Client: The binder covers a helical surface on the target that is crowded with arginines and lysines, with one exposed tryptophan among them and a few acidic residues at the edges. What should I know before we go through the edits?

Consultant: The target is a TonB C-terminal domain-containing protein from unclassified Erythrobacter, and the binder is a small helical protein of 69 residues. Structures and outcomes here are all computed; no experiment has tested any of them.

Client: These are the two starting sequences.
Target: MNRLLALSAATAALTLTPAALAKTDGDETGAQVAATATGEATPVRLKEWTGDWELMKTSRRMRVWRSHLAYKLTVDAAGEVTGCEITEQFRMRRVSDRLCDVLSAHHMFEPAHDASGTPVEGSYVSRISYMDVRDRLEAD
Starting binder: MKKEIKEFLLEKMKNFEAAEKFARDFLFNEEKYYELFKELGFEGDEDDLADIILDIYDEVEEEYEKEKQ

Computed backbone of the complex, before any changes:
Amino acid sequence: MNRLLALSAATAALTLTPAALAKTDGDETGAQVAATATGEATPVRLKEWTGDWELMKTSRRMRVWRSHLAYKLTVDAAGEVTGCEITEQFRMRRVSDRLCDVLSAHHMFEPAHDASGTPVEGSYVSRISYMDVRDRLEAD
Amino acid sequence: MKKEIKEFLLEKMKNFEAAEKFARDFLFNEEKYYELFKELGFEGDEDDLADIILDIYDEVEEEYEKEKQ
Repeated sequence: MNRLLALSAATAALTLTPAALAKTDGDETGAQVAATATGEATPVRLKEWTGDWELMKTSRRMRVWRSHLAYKLTVDAAGEVTGCEITEQFRMRRVSDRLCDVLSAHHMFEPAHDASGTPVEGSYVSRISYMDVRDRLEAD
Repeated sequence: MKKEIKEFLLEKMKNFEAAEKFARDFLFNEEKYYELFKELGFEGDEDDLADIILDIYDEVEEEYEKEKQ
């Protein structure tokens, strides 16, 4: 899913933007390269998820009954997870906190980049199917 | 908890490889194992059994990680 979206974003890159940039003279040698409208902005991209087993164990211990876990991760310009939210909230905050610990520890990301190619903070919104987790663990 | 049940679990989970295999099989087959342990005299519910098994797994995993340097 996220990889196809990344390709689509690249395709949309072509369009339009006139260069518009003489706005900064805050520094004299700030080597300000005028941003080019290349259309190369890219979203956060998941490189790897390694948390199937830890998620299964934690979810069982916390008595999670859902078919999916819906969440949002904040990913900084270095690709590190700096925030986590369970977007379909649990009644007890401790459940969300423990699940966020697992999610934060087991995702590896490439950060988002702006149209100039500079890494920037971004978000990764996703859902994990517990059935899929179970199927992957059984196939192992 | 009865001694027989404790001994069974410790043998099934005697090292990390065995504990990983057993904990996975347990989580995919909880009803089967719960019925087995009830026949052996287990007096808790399914959540109690899961907690016990996962606690043992965590201990075995922790020991394994220490031995890896």
How does the starting binder sit on that surface?

Consultant: Two of its helices do most of the work in the model. On helix 2, Ala23, Arg24 and Leu27 lie against the target's Trp53, while Phe28 reaches the target's Arg134, Leu137 and Glu138. Helix 4 is lined with acids, including Asp47, Asp51, Asp55, Asp58 and Glu61, which form salt bridges with the target's Lys57, Arg60, Arg61 and Arg63. Glu30, on helix 3, also pairs with Arg60.

Client: The first trial makes two changes together, R24K on helix 2 and A50S on helix 4. What do they do?

Consultant: Predicted binding is improved, and the pair becomes the current lead. Yet the listed contacts stay the same: Lys24 keeps the contact with the target's Trp53 and the salt bridge with Asp140, and Ser50 still rests on Arg60. The contacts don't explain the gain, and the trial can't say which change earned it.

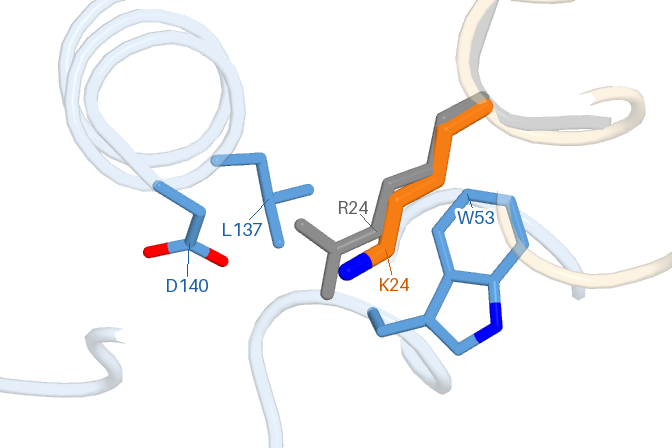
R24K, with the old side chain in gray, the new one in orange, and the target's Trp53, Leu137 and Asp140 in blue. Throughout, dashed lines are the polar contacts of just the one model drawn; only those that persist from model to model count as bonds in the text.

Client: Next is K24Q, which takes the charge off that same position.

Consultant: It scores below the current lead, which stays as it is. Gln24 still touches the target's Trp53, and its side chain gains a hydrogen bond to the backbone of Leu137. What it loses is the salt bridge with Asp140. A likely reason is that a neutral amide can't replace a positive charge beside that acid.

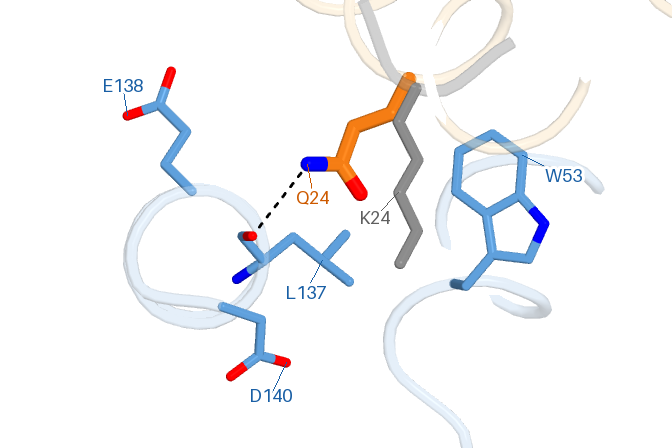
K24Q beside the target's Trp53, Leu137, Glu138 and Asp140.

Client: And K24I, a purely greasy side chain at the same place?

Consultant: It is a much poorer predicted binder, so Lys24 stays. Ile24 keeps the contact with the target's Trp53 but has nothing to offer Asp140, and the neighboring Leu27 also loses its contact with Lys57. The missing charge probably matters here too.

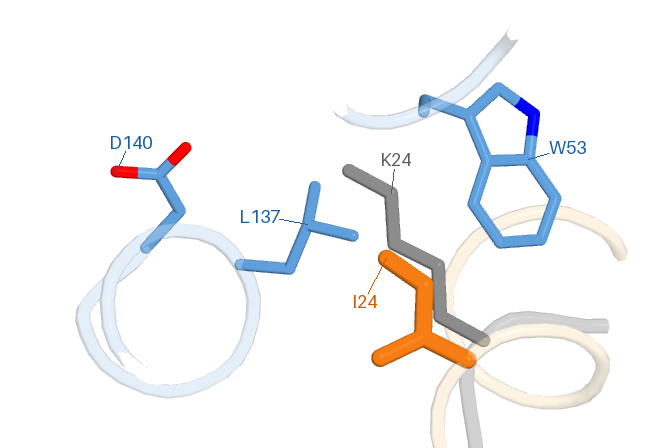
K24I beside the target's Trp53, Leu137 and Asp140.

Client: Now F28M, further along helix 2, where Phe28 lies over the target's Arg134, Leu137 and Glu138.

Consultant: Predicted binding is essentially unchanged, and the current lead keeps Phe28. Met28 touches the same three target residues, and the backbone hydrogen bond to Arg134 remains. Both side chains are large and nonpolar, which may be why the swap costs nothing.

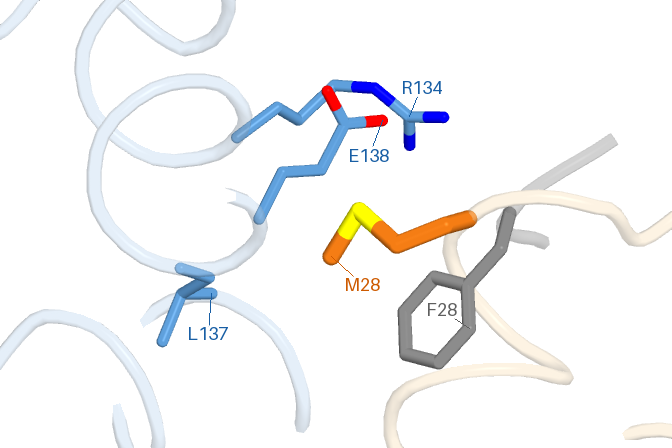
F28M beside the target's Arg134, Leu137 and Glu138.

Client: E20Y is next. Glu20 sits on helix 2 with no steady contact to the target.

Consultant: This one comes out ahead in the prediction and becomes the current lead. Tyr20 lies against the target's Trp53 and hydrogen-bonds to Asp140. Lys24 now also touches Leu137 and hydrogen-bonds to its backbone, though Leu27 loses a contact with Lys57. The gain plausibly comes from an aromatic ring with a polar hydroxyl, which suits a tryptophan next to an acid.

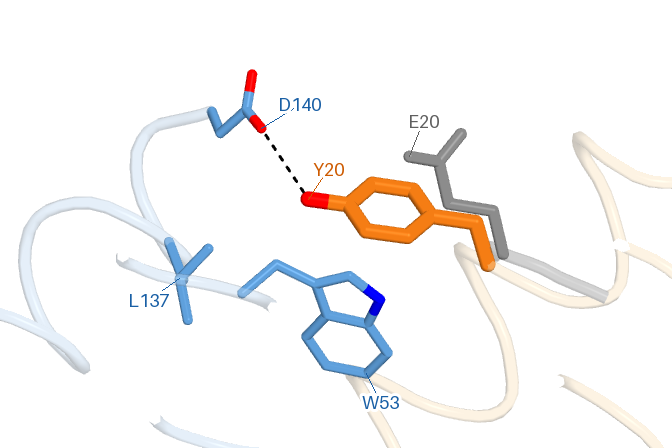
E20Y beside the target's Trp53, Leu137 and Asp140.

Client: What about L27D? Leu27 is in the middle of helix 2, against the target's Trp53 and Arg60.

Consultant: It underperforms in silico by a wide margin, and the change is dropped. Asp27 does form salt bridges with the target's Arg60 and Arg134, but the contact with Trp53 is gone. Other binder residues also let go of Arg60: Glu30 no longer touches it, Glu46 loses a backbone hydrogen bond to it, and Asp47 loses a salt bridge. The new charge seems to compete for an arginine that is already in use, at the expense of a nonpolar contact.

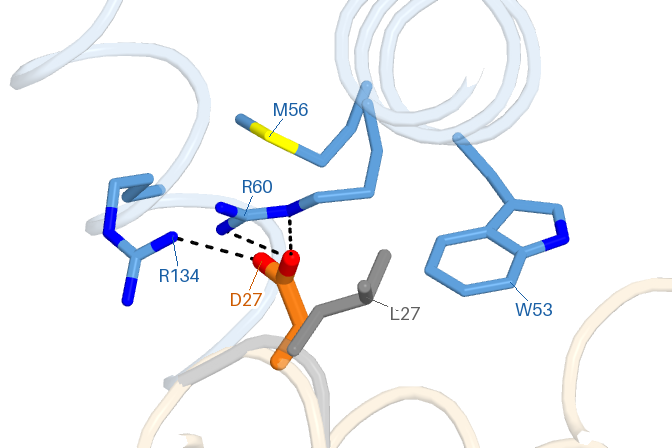
L27D beside the target's Trp53, Met56, Arg60 and Arg134.

Client: D47N is a subtle one, at the start of helix 4, where Asp47 pairs with the target's Arg60 and Arg63.

Consultant: The prediction puts it level with the current lead, which keeps Asp47. Asn47 gives up both salt bridges, but it hydrogen-bonds to Arg60 and still lies against Arg63. That remaining polar contact may be enough, in a region where other acids also face the arginines.

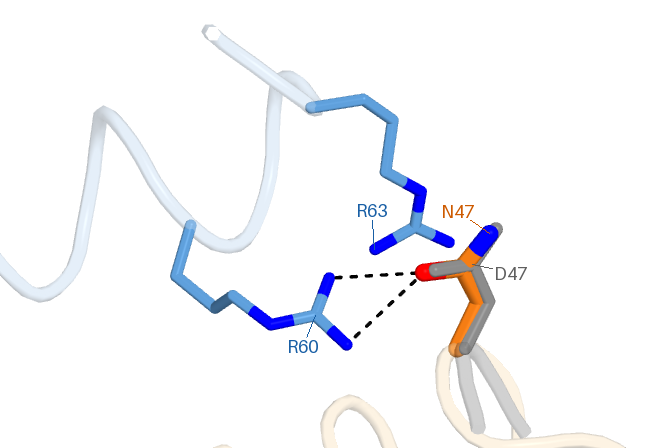
D47N beside the target's Arg60 and Arg63.

Client: Back to helix 2 for F28S, which shrinks that large ring to a small polar group.

Consultant: There is no real difference in predicted binding, so Phe28 stays. Ser28 has only slight contact with the target's Arg134 and Glu138, and none with Leu137. Meanwhile Leu27 picks up a contact with Met56 and a backbone hydrogen bond to Arg134, which may offset the loss.

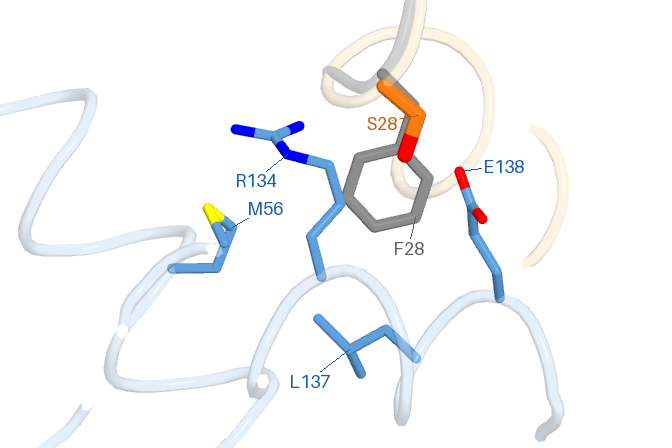
F28S beside the target's Met56, Arg134, Leu137 and Glu138.

Client: Then a double change near the end of helix 4, D58V with E61D. Asp58 pairs with the target's Lys57 and Arg61, and Glu61 with Lys57.

Consultant: The pair scores far below the current lead and isn't kept. Neither new residue is placed reliably in the model, so the salt bridges can't be counted on. Val58 has no charge to hold a lysine or arginine, which probably hurts, but the two changes came together and their shares can't be separated.

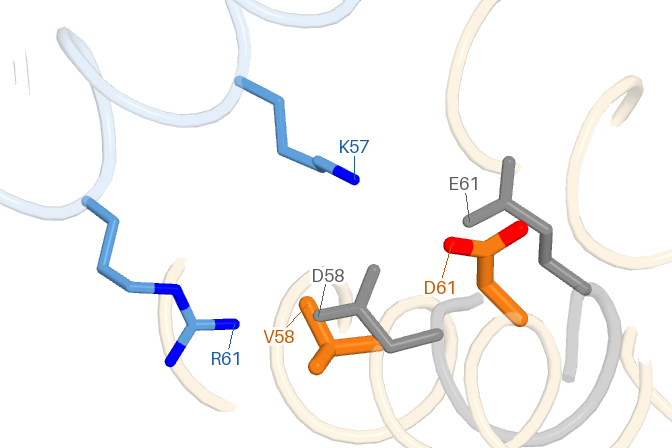
D58V and E61D beside the target's Lys57 and Arg61.

Client: L54I keeps a greasy side chain on helix 4, where Leu54 touches the target's Lys57, Arg60 and Arg61.

Consultant: Predicted binding is unchanged, and the current lead keeps Leu54. Ile54 touches the same three residues. A backbone hydrogen bond to Arg61 disappears, while Ser50 gains one to Arg60. The two side chains are alike in size and polarity, which fits the even result.

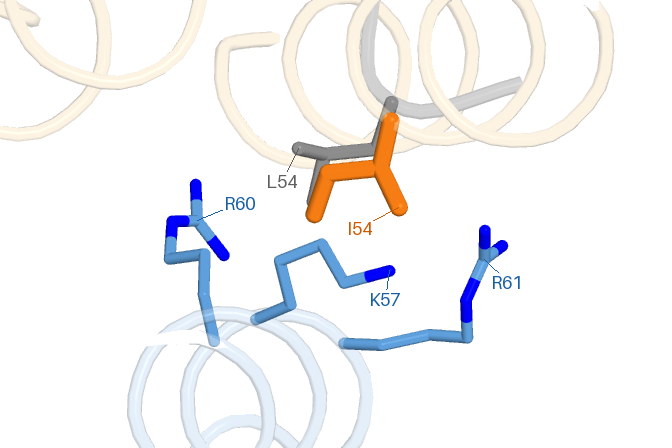
L54I beside the target's Lys57, Arg60 and Arg61.

Client: A23S, on helix 2 against the target's Trp53?

Consultant: It ranks alongside the current lead without displacing it. Ser23 keeps the one contact Ala23 had, with Trp53. Both side chains are small, so it makes sense that the tryptophan is met in much the same way.

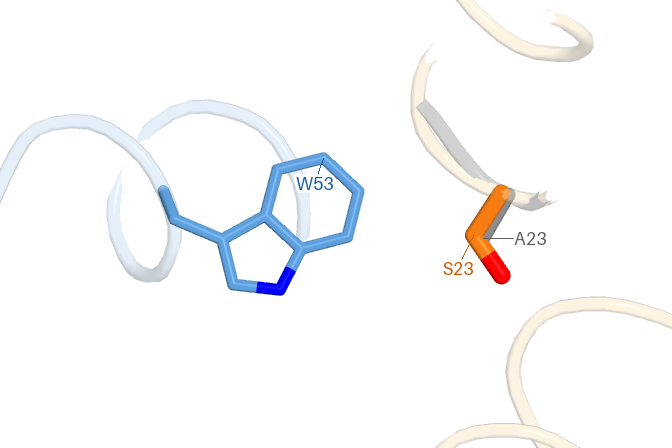
A23S beside the target's Trp53.

Client: K24F returns to position 24, now with Tyr20 nearby. Could a ring do well there?

Consultant: It comes out far behind in the prediction, and Lys24 stays. Phe24 touches the target's Trp53, Leu137 and Glu138, so contact isn't lacking. But the side-chain hydrogen bond to the backbone of Leu137 is lost, and so is Tyr20's hydrogen bond to Asp140. As with Gln and Ile, the likely problem is a missing positive charge near that acid.

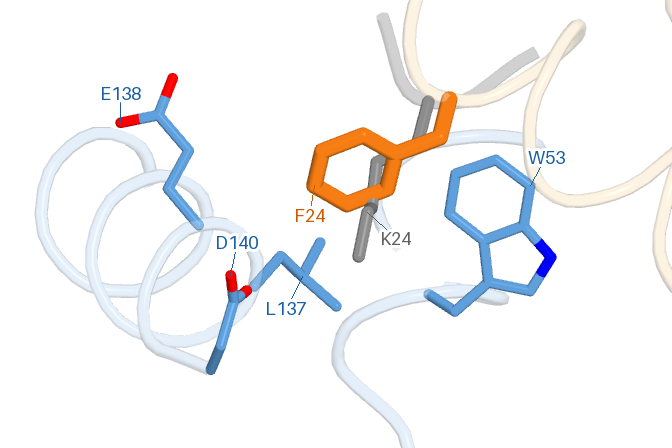
K24F beside the target's Trp53, Leu137, Glu138 and Asp140.

Client: The next trial pairs E30K on helix 3 with D51E on helix 4. Glu30 holds the target's Arg60, and Asp51 holds Arg63.

Consultant: Predicted binding is greatly reduced, and both changes are dropped. Lys30 makes no steady contact, as expected for a positive charge facing an arginine. Glu51 loses the salt bridge with Arg63 and only grazes Arg61. Glu46, Asp47 and Ser50 lose contacts with Arg60 as well. The trial doesn't separate the two changes.

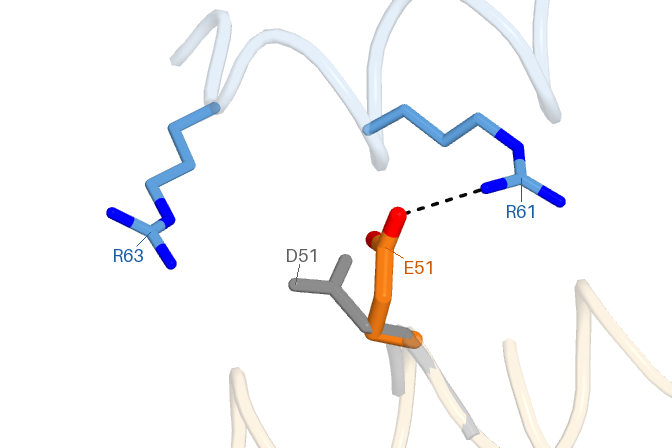
D51E beside the target's Arg61 and Arg63.

Client: D51Y tests position 51 alone.

Consultant: It is neither a better nor a poorer predicted binder, so Asp51 remains. Tyr51 gives up the salt bridge with the target's Arg63, but it lies against Arg61 and its side chain hydrogen-bonds to that residue's backbone. One kind of contact appears to stand in for the other.

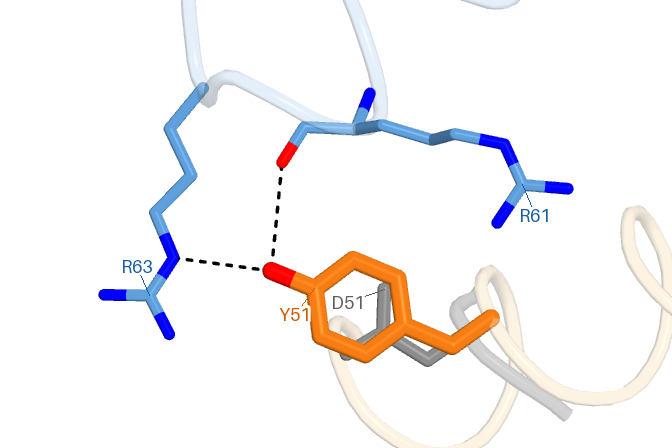
D51Y beside the target's Arg61 and Arg63.

Client: And D51V, which has neither charge nor ring?

Consultant: Again the prediction shows no meaningful change, and the current lead stands. Val51 has only a faint contact with the target's Arg61, and the salt bridge with Arg63 is gone. Since such different side chains rank level here, this salt bridge probably contributes little by itself.

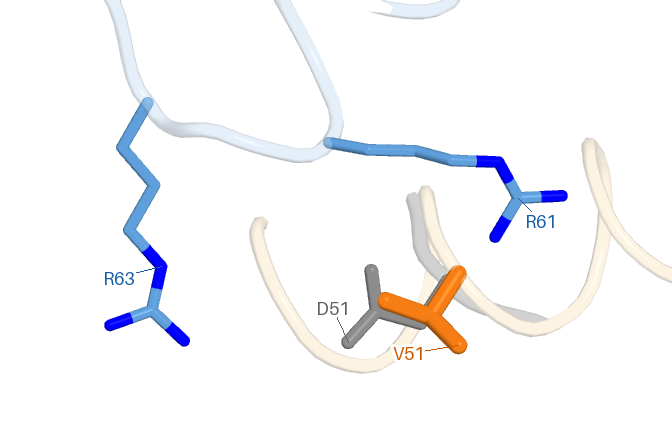
D51V beside the target's Arg61 and Arg63.

Client: Now Y20A and E30V together: one trims the tyrosine on helix 2, the other removes the acid on helix 3.

Consultant: The pair is a far poorer predicted binder and goes no further. Ala20 has no steady contact, so the target's Trp53 and Asp140 both lose a partner. Val30 keeps only a trace of contact with Arg60 and can't form the salt bridge. Both losses could matter, and the trial can't divide the blame.

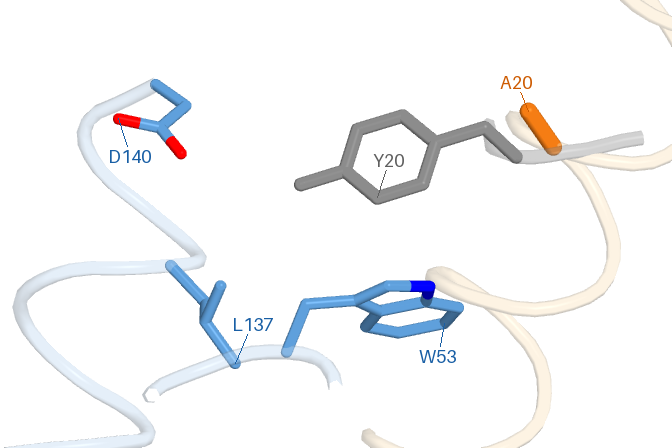
Y20A beside the target's Trp53, Leu137 and Asp140.

Client: D47S with L54M changes two helix 4 positions that have each been altered alone.

Consultant: Together they score well below the current lead, which is kept. Ser47 loses its hold on the target's Arg60 and only lightly meets Arg63. Met54 keeps Lys57 and gains Trp53, but no longer touches Arg60 or Arg61 with its side chain. Weaker contact with the arginines is a plausible cause, though neither change is isolated.

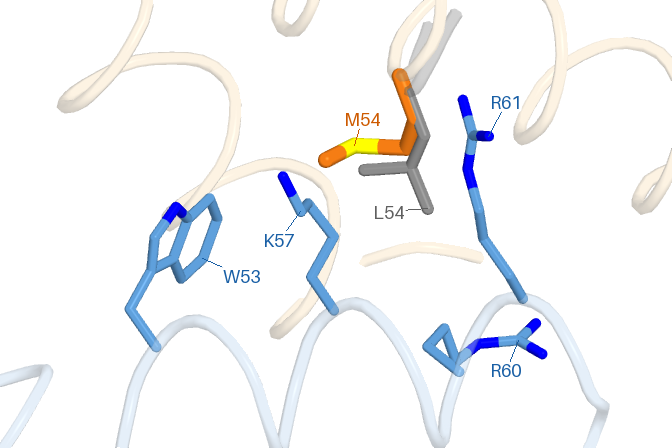
L54M beside the target's Trp53, Lys57, Arg60 and Arg61.

Client: F28L puts a smaller greasy side chain at position 28.

Consultant: It outperforms the current lead in silico and replaces it. Leu28 touches the same target residues as Phe28 did, Arg134, Leu137 and Glu138, and keeps the backbone hydrogen bond to Arg134. Leu27 gains a contact with Met56 and its own backbone hydrogen bond to Arg134. F28S brought those same gains without ranking higher, so they can't be the whole story; perhaps they count when a nonpolar side chain also stays at 28.

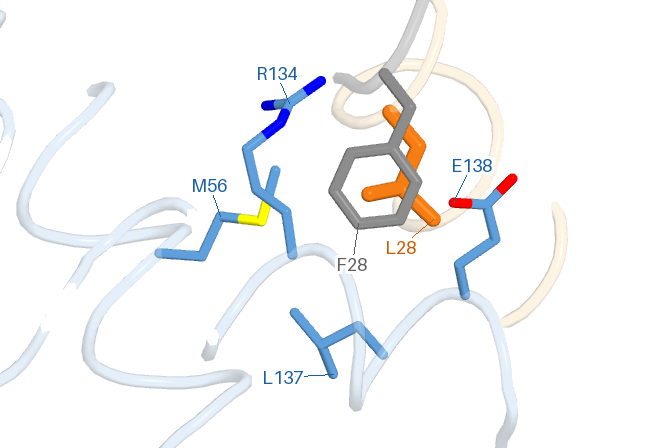
F28L beside the target's Met56, Arg134, Leu137 and Glu138.

Client: Where does that leave the design?

Consultant: That lead is the overall best, and its predicted binding is far better than the starting binder's. It carries E20Y, R24K, F28L and A50S.
Final binder: MKKEIKEFLLEKMKNFEAAYKFAKDFLLNEEKYYELFKELGFEGDEDDLSDIILDIYDEVEEEYEKEKQ

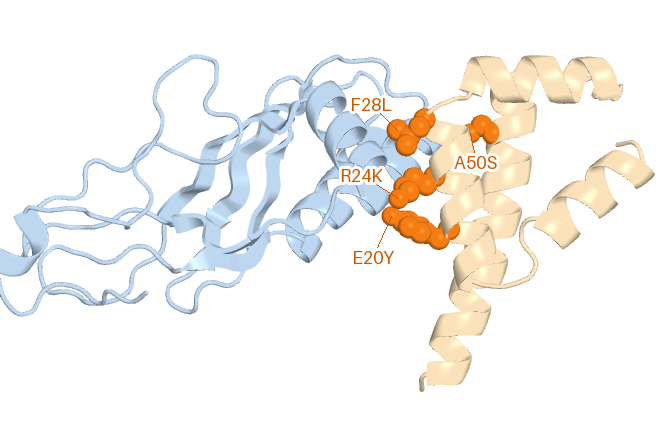
The whole final complex, with the target in pale blue, the binder in pale orange, and the side chains that differ from the start as orange spheres.

Client: So what does this target want from a binder?

Consultant: The predictions favor a greasy and aromatic patch around the target's Trp53, with acids facing its arginines and lysines.

On helix 2, they favor Tyr at 20, to meet Trp53 and Asp140. Position 24 wants a positive charge near Asp140: Gln, Ile and Phe all rank lower, even when they make good contact. Lys replaced Arg there only alongside A50S, so neither change has proven credit. Position 27 should stay nonpolar, since Asp does badly despite its new salt bridges. Leu is the best choice seen at 28, with Phe, Met and Ser level with one another. Position 23 accepts a small residue, Ala or Ser.

Glu30 looks worth keeping, because both trials that replaced it fell far behind, though each carried a second change. The same caution applies to Asp58 and Glu61, which were only changed together.

The rest of helix 4 is more forgiving. Position 47 accepts Asn, 51 accepts Tyr or Val, and 54 accepts Ile, each as a single change. Ser at 47 with Met at 54 does poorly as a pair, so tolerance there has limits.

What to avoid, on these predictions, is a neutral residue at 24, a charge in place of Leu27, and stripping away several of the contacts that hold the arginines at once.